A histidine marks the site on the target, an SCP2 domain-containing protein from Cystobacterineae, standing among mostly nonpolar side chains with a few glutamates nearby. A three-helix minibinder of 81 residues is modelled against this patch. All structures and binding outcomes here come from computer prediction, not measurement.

Target: MTELSVQALLARSFALLTREQPQAHERILMPLAGLAVALKIDAEHFTAAFTSTQAHLRAVDGQESITVGTSRRTILEVLDDRRMLTEAVLSNAVEVVGPLEVLLRAHEGLIRYVHGAVRCAGFPSLIHQLRLTCADTPERKAEAHG

Starting binder, the first lead: MMSKKEFVEKAAKETQKLIDRLKKNGGVNIEDAKEAIKLYEEVMKQYKKGNVDDDELEYLAEYLAIIIVVFRQMLKKLEKQ

The two are predicted to dock like this:
């Protein structure tokens, strides 16, 4: 079983947006331009940095604007409508840290990202690959939620 | 009686006013936190009442949740000092 990192899947999702939904890609970057978001997803820790034209995924360098921490499991639960994102934020299953104004800009970017990504024909394949990394894990309850 | 559309418009306006005030003030005080919690509860009540597919209400609740958790983080820092 070949496993792709979340970093790689996210990079592919922006490539899909650029190719399949270029107007959505542009709208996503408007609130995000100039931000660098540190992402802690399970054991992965990387940065998504944004310009007005591109998303760049790179190693963390300490100059990030905010940090968002979550898990593959939480991402999939939200995408499958098994968990509301707002409840995941309140329960700290999606942990957000940083200046409030920047967090709100990042959230607007996330809303626009989801709207664009779901219109990409290639997006379901990326979600399938994300699920494969969870298919190797024990039963959900054995992974325990807090 | 306020229509669902009118509620969504009102809630969005109130949420935006709260966000604008928080940006201007540079933080979350207790009265802002109380307002965020009250507005969150009103939004979620309407969301659950009969239109679980109302994306705008769901997005408003997400903005309000971020405000609430930032406030909780601030309170935790004060308790540790």
């Amino acid at each position: 079983m070949t496993e792709l990192s979340v970093q790689a899947l996210l990079a592919r999702s922006f490539a899909l947006l650029t190719r399949e939904q270029p107007q959505a890609h542009e709208r996503i970057l408007m609130p995000l331009a100039g931000l660098a978001v540190a992402l802690k997803i399970d054991a992965e820790h990387f940065t998504a940095a944004f310009t007005s034209t591109q998303a760049h995924l790179r190693a963390v360098d300490g100059q990030e604007s905010i940090t968002v921490g979550t898990s593959r499991r939480t991402i999939l639960e939200v995408l499958d409508d098994r968990r509301m994102l707002t409840e995941a934020v309140l329960s700290n299953a999606v942990e957000v840290v940083g200046p409030l104004e920047v967090l709100l800009r990042a959230h607007e970017g996330l809303i626009r990202y989801v709207h664009g990504a779901v219109r990409c024909a290639g997006f379901p394949s990326l979600i399938h690959q994300l699920r494969l990394t969870c298919a190797d894990t024990p039963e959900r309850k054995a992974e325990a939620h807090g | 009686m306020m229509s669902k559309k009118e509620f969504v418009e009102k809630a969005a306006k109130e949420t935006q006013k709260l966000i604008d005030r928080l940006k201007k003030n540079g933080g979350v005080n207790i009265e802002d936190a109380k307002e965020a919690i009250k507005l969150y509860e009103e939004v979620m009540k309407q969301y659950k009442k009969g239109n679980v597919d109302d994306d705008e209400l769901e997005y408003l609740a997400e903005y309000l949740a971020i405000i609430i958790v930032v406030f909780r983080q601030m309170l935790k820092k004060l308790e540790k000092q």

Every swap is in the binder, and residues numbered 84 or higher, such as that histidine, His107, belong to the target.

## Round 1

Q: Would leucine in place of Tyr40, isoleucine in place of Ala65 and histidine in place of Ile66 make predicted binding worse or better?

A: Far worse, with no reliable pose. The original residues cover target Thr86, Val89, Leu90, Leu103, Leu104 and His107. That close fit may be disrupted, but no single swap can be blamed.

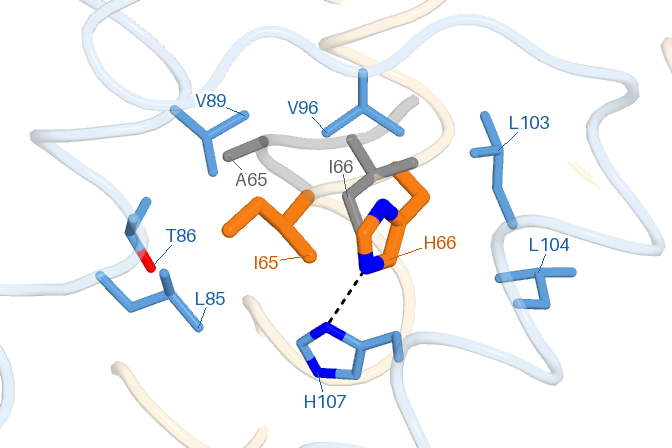
Histidine 66 and isoleucine 65 near Thr86, Val89 and His107, with old side chains gray, new ones orange and target residues blue. Only one of the repeated predictions is pictured each time, with dashes for its possible hydrogen bonds; the discussion ignores those that don't recur across predictions.

## Round 2

Q: Is modelled complex formation favoured or disfavoured by tyrosine in place of Ile66?

A: Disfavoured. Tyrosine reaches target Val89 and Val96 and hydrogen-bonds to His107, but gives up Leu103. Compact isoleucine probably fits this nonpolar spot better than a large, polar-tipped ring.

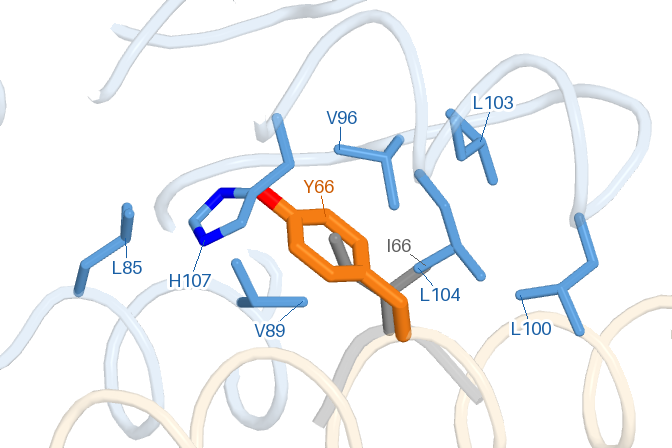
Tyrosine in place of Ile66, near Val89, Leu103 and His107.

## Round 3

Q: True or false: with leucine in place of Met44, arginine in place of Glu62 and phenylalanine in place of Arg72, predicted binding would beat the current lead's.

A: False, it falls far short, and the placement is uncertain. Met44's contact with target Met84 is at stake, as are hydrogen bonds from Glu62 to His107 and Arg72 to the Leu90 backbone.

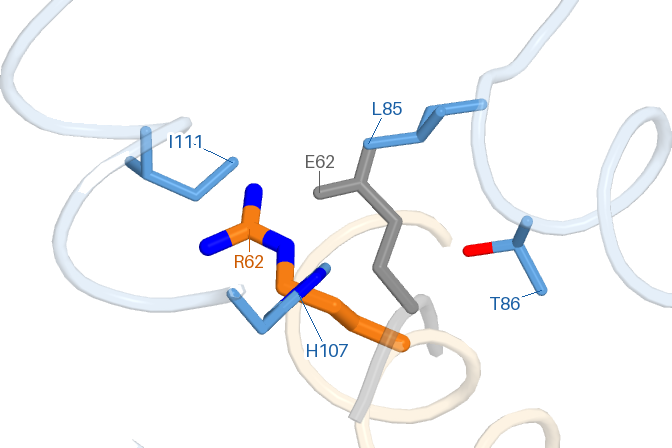
Arginine in place of Glu62, near Thr86 and His107.

## Round 4

Q: How does alanine in place of Met44 look for predicted binding?

A: Very poor. Methionine, on the second helix, rests against target Met84, which alanine seems too short to reach. Binder Ala61 also loses its backbone hydrogen bond to Thr86.

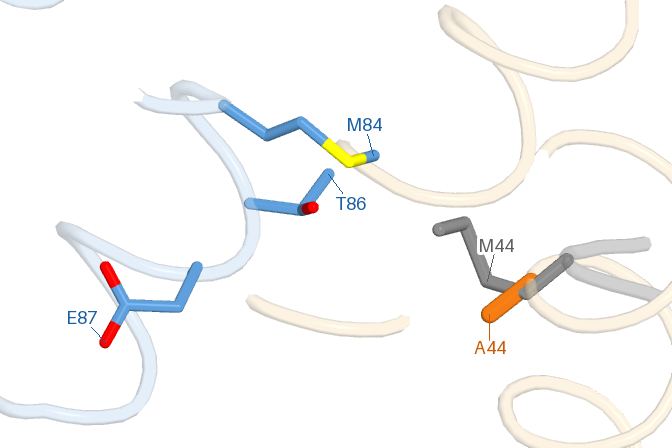
Alanine in place of Met44, near Met84 and Thr86.

## Round 5

Q: Would threonine in place of Ser3, threonine in place of Asn29 and arginine in place of Tyr63 strengthen the modelled grip?

A: Yes, and all three enter the current lead. Arg63 keeps target Leu104, drops Ile111 and hydrogen-bonds to His107 instead of Glu108, which binder Tyr59 now takes up. Both threonines lie in loops without steady target contact, so arginine is a plausible but unproven cause.

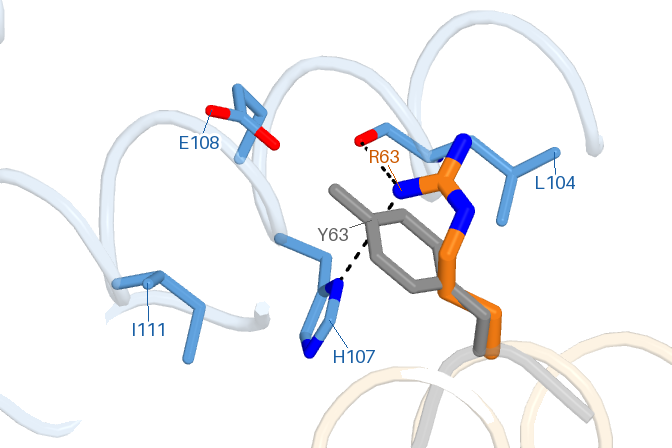
Arginine in place of Tyr63, near Leu104, His107 and Glu108.

## Round 6

Q: Would phenylalanine in place of Leu22, proline in place of Glu62 and glutamine in place of Arg72 worsen or improve predicted binding?

A: Worsen it greatly, leaving no dependable pose. Leu22 normally meets target Leu100. Proline is one suspect, since it cannot hydrogen-bond to His107 as glutamate does and may distort the third helix.

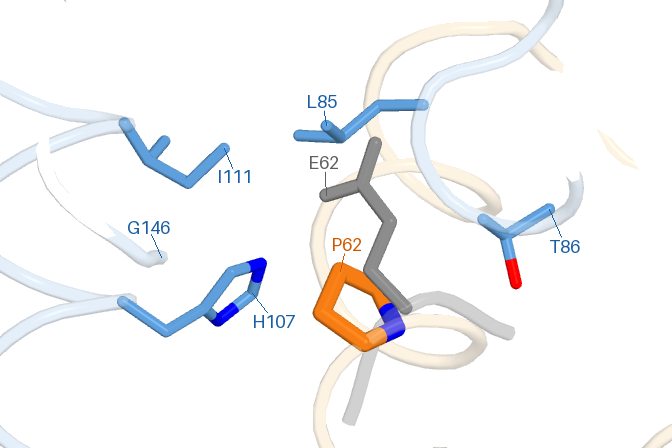
Proline in place of Glu62, overlaid on the earlier design's pose near Thr86 and His107.

## Round 7

Q: Does the model favour complex formation with leucine in place of Glu58, arginine in place of Glu62 and leucine in place of Arg63?

A: No, it strongly disfavours it. Leu58 only grazes target Met84, and neither Arg62 nor Leu63 keeps a hydrogen bond to His107. Binder Ile67 and Val69 lose Leu100 and Leu90 respectively, suggesting a shifted helix.

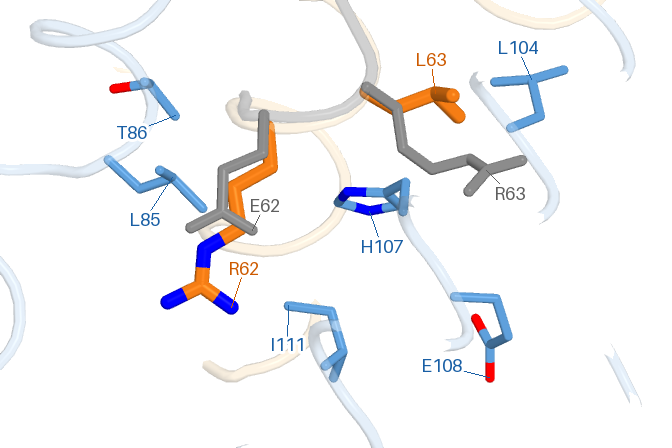
Arginine 62 and leucine 63 near Leu104 and His107.

## Round 8

Q: True or false: valine in place of Tyr40, leucine in place of Glu62 and isoleucine in place of Val70 would outperform the current lead in predicted binding.

A: False, the variant underperforms. Ile70 sits more fully against target Leu100 and Leu103, but Val40 loses Leu90 and scarcely reaches Thr86, while Leu62 lacks the hydrogen bond to His107. The losses apparently outweigh the gain.

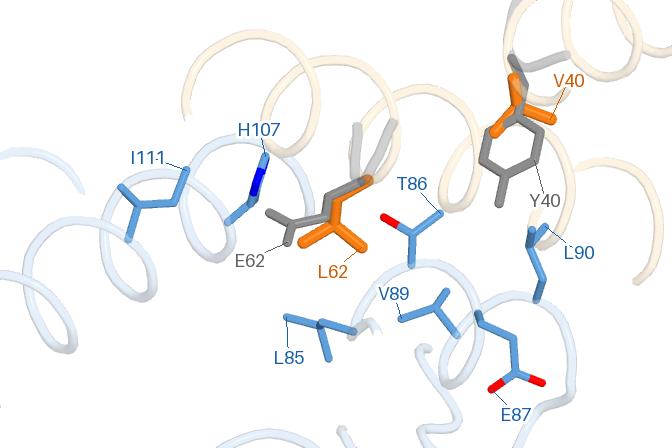
Leucine 62 and valine 40 near Thr86, Leu90 and His107.

## Round 9

Q: How do phenylalanine in place of Tyr59, isoleucine in place of Ala65 and methionine in place of Arg72 look for modelled binding?

A: Very poor, with no convincing pose. The groups that hydrogen-bond to target Glu108 and the Leu90 backbone are gone. As in round 1, isoleucine may also crowd alanine's niche against Thr86, Val89 and Leu90.

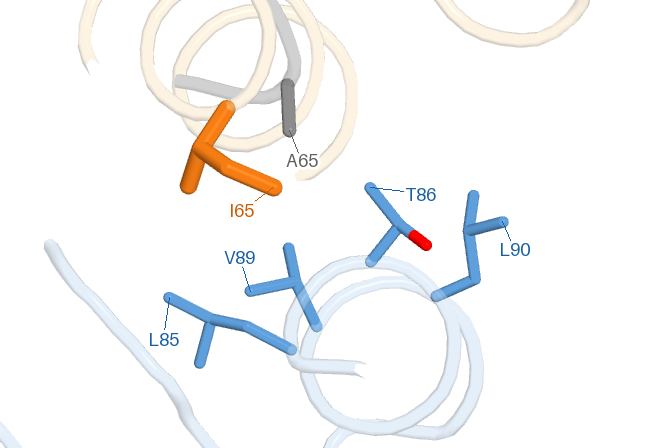
Isoleucine in place of Ala65, near Thr86, Val89 and Leu90.

## Round 10

Q: Would glutamate in place of Lys5 tighten the predicted grip?

A: Yes, and it joins the current lead. Neither residue steadily touches the target. Binder Tyr40 gains a hydrogen bond to Thr86, while Arg63 stops packing against His107 and Arg72 releases the Leu90 backbone. These shifts do not clearly explain the improvement.

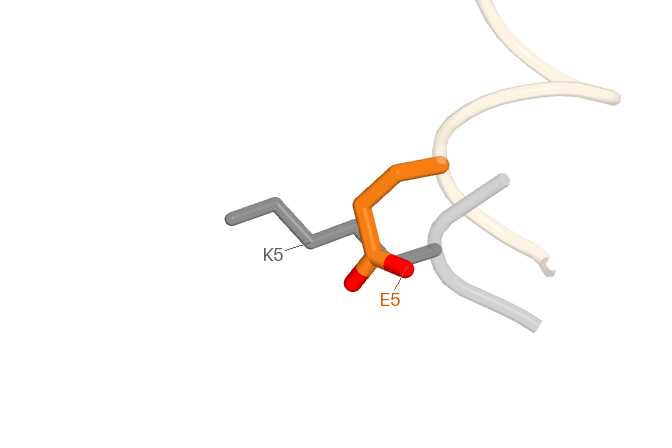
Glutamate in place of Lys5, with no target residue close enough to draw.

## Round 11

Q: Would valine in place of Thr15, arginine in place of Lys23 and glutamate in place of Lys34 make computed binding worse or better?

A: Worse. On the first helix, Lys23 both lies against target Glu101 and forms a salt bridge with it, whereas arginine keeps only the bridge. The other two positions make no steady target contact.

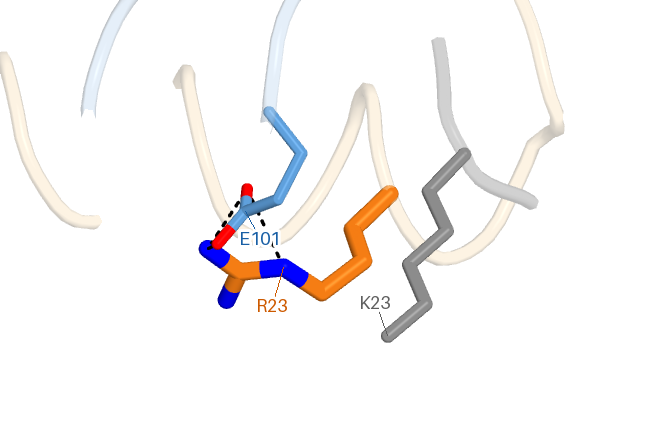
Arginine in place of Lys23, near Glu101.

## Round 12

Q: Is predicted complex formation favoured by arginine in place of Lys23, glutamate in place of Gly27 and glycine in place of Ala33?

A: No, it is disfavoured. Packing against target Glu101 again disappears, as does Tyr40's hydrogen bond to Thr86. Positions 27 and 33 lie off the interface, though glycine could loosen the second helix.

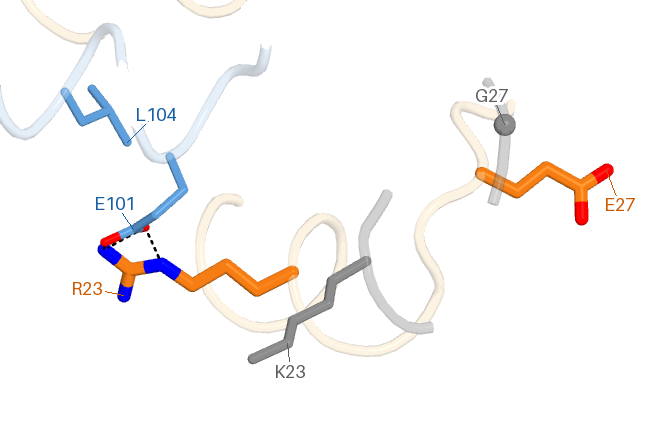
Arginine 23 and glutamate 27 with Glu101 and Leu104.

## Round 13

Q: True or false: alanine in place of Met44 would now outperform the current lead in modelled binding.

A: False, it trails far behind. As in round 4, contact with target Met84 vanishes, and binder Ala61 lets go of Thr86. Regained contacts from Arg63 and Arg72 evidently cannot compensate.

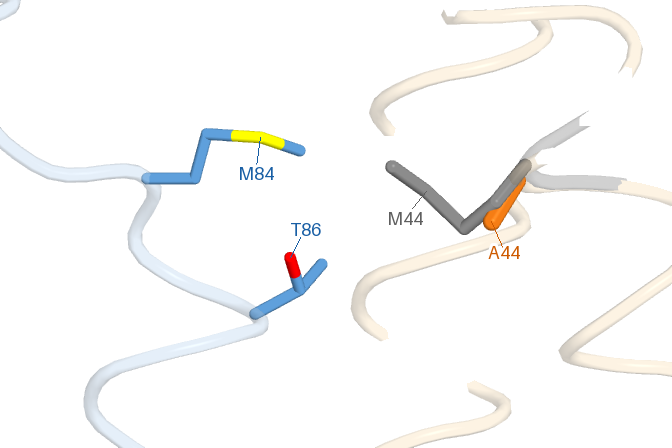
Alanine in place of Met44, beside Met84 and Thr86.

## Round 14

Q: How do glutamate in place of Lys23, phenylalanine in place of Tyr40 and alanine in place of Arg63 look for predicted binding?

A: Very poor, and no trustworthy pose emerges. Glu23 could repel target Glu101, phenylalanine lacks the hydroxyl that bonds to Thr86, and alanine may fall short of Leu104. This round cannot separate those effects.

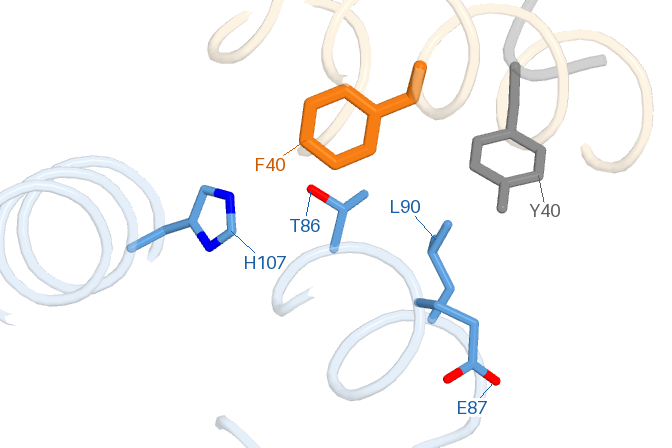
Phenylalanine in place of Tyr40, near Thr86 and Leu90.

## Round 15

Q: Would serine in place of Met1, arginine in place of Lys23 and alanine in place of Met44 strengthen the computed grip?

A: No, it weakens sharply. Position 1 has no steady target contact, but the other two lose their packing against Glu101 and Met84. Given the earlier rounds, Ala44 alone could explain the drop.

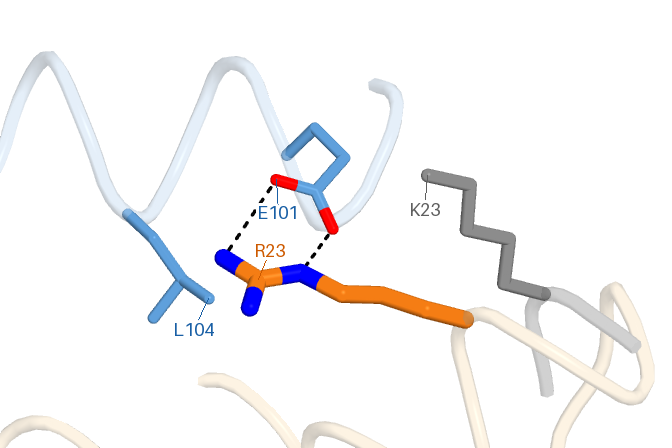
Arginine in place of Lys23, with Glu101 and Leu104.

## Round 16

Q: Would phenylalanine in place of Tyr40, alone, make predicted binding worse or better?

A: Neither, and tyrosine stays. The ring still covers target Thr86 and Leu90, so the hydroxyl appears dispensable. Binder Ala61 loses Thr86 here too, suggesting that alanine at 44 suffers for another reason, probably the missing Met84 contact.

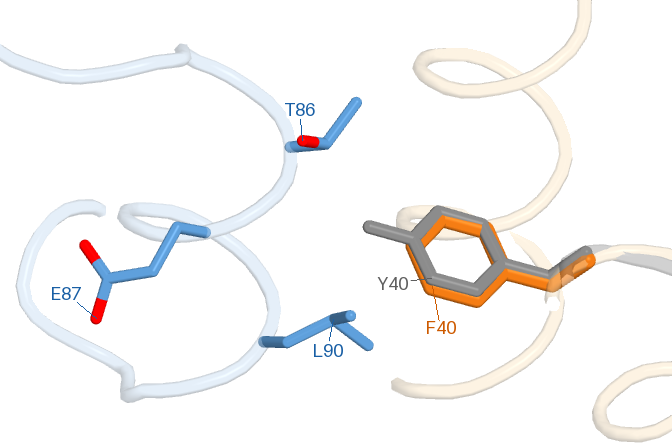
Phenylalanine in place of Tyr40, beside Thr86, Glu87 and Leu90.

## Round 17

Q: Is modelled complex formation favoured or disfavoured by alanine in place of Leu78?

A: Neither, it is about the same, and leucine stays. This position, late in the third helix, has no steady target contact with either side chain.

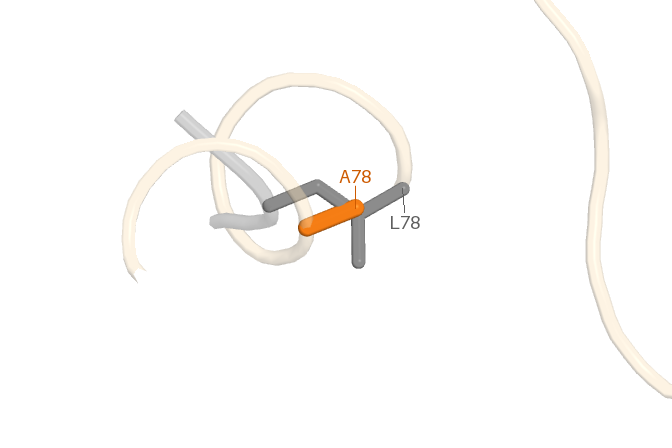
Alanine in place of Leu78, with no target residue close enough to draw.

## Round 18

Q: True or false: arginine in place of Lys23, alone, would outperform the current lead in predicted binding.

A: False, it underperforms, even though binder Arg72 regains the Leu90 backbone. The salt bridge to target Glu101 survives without the packing, so lysine's shape seems to matter as well as its charge.

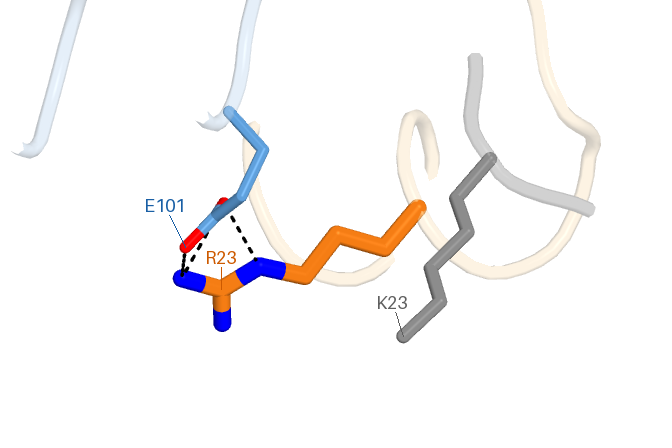
Arginine in place of Lys23, beside Glu101.

## What the predictions favor

The best design comes from round 10, carries Thr3, Glu5, Thr29 and Arg63, and is predicted to bind better than the start, with a confidently modelled interface.

Final binder: MMTKEEFVEKAAKETQKLIDRLKKNGGVTIEDAKEAIKLYEEVMKQYKKGNVDDDELEYLAERLAIIIVVFRQMLKKLEKQ

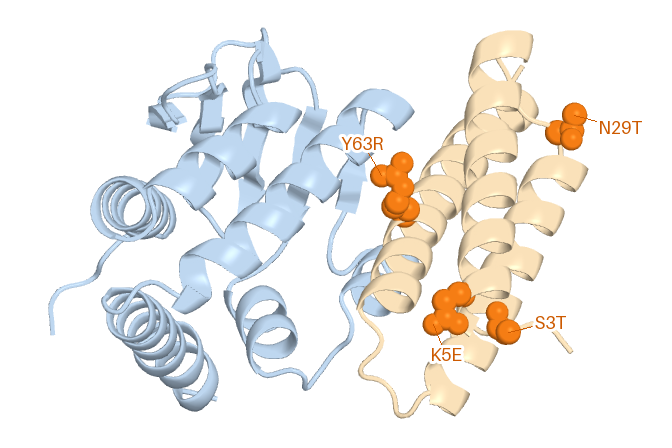
The whole final complex, with the target pale blue, the binder pale orange and side chains that differ from the start as orange spheres.

Single swaps give the clearest guidance. The predictions favor methionine over alanine at binder position 44 against target Met84, isoleucine over tyrosine at 66 against Leu103, Leu104 and His107, and lysine over arginine at 23 beside Glu101. Either tyrosine or phenylalanine serves at 40, over Thr86 and Leu90. Away from the interface, glutamate at 5 helps for unclear reasons.

Combined swaps suggest, less firmly, keeping Glu62 to hydrogen-bond with target His107, a small Ala65 against Thr86, Val89 and Leu90, and Arg63 beside Leu104. On this evidence, avoid shortening the side chains at 40 and 44, adding bulk at 65 and 66, or placing a negative charge opposite Glu101.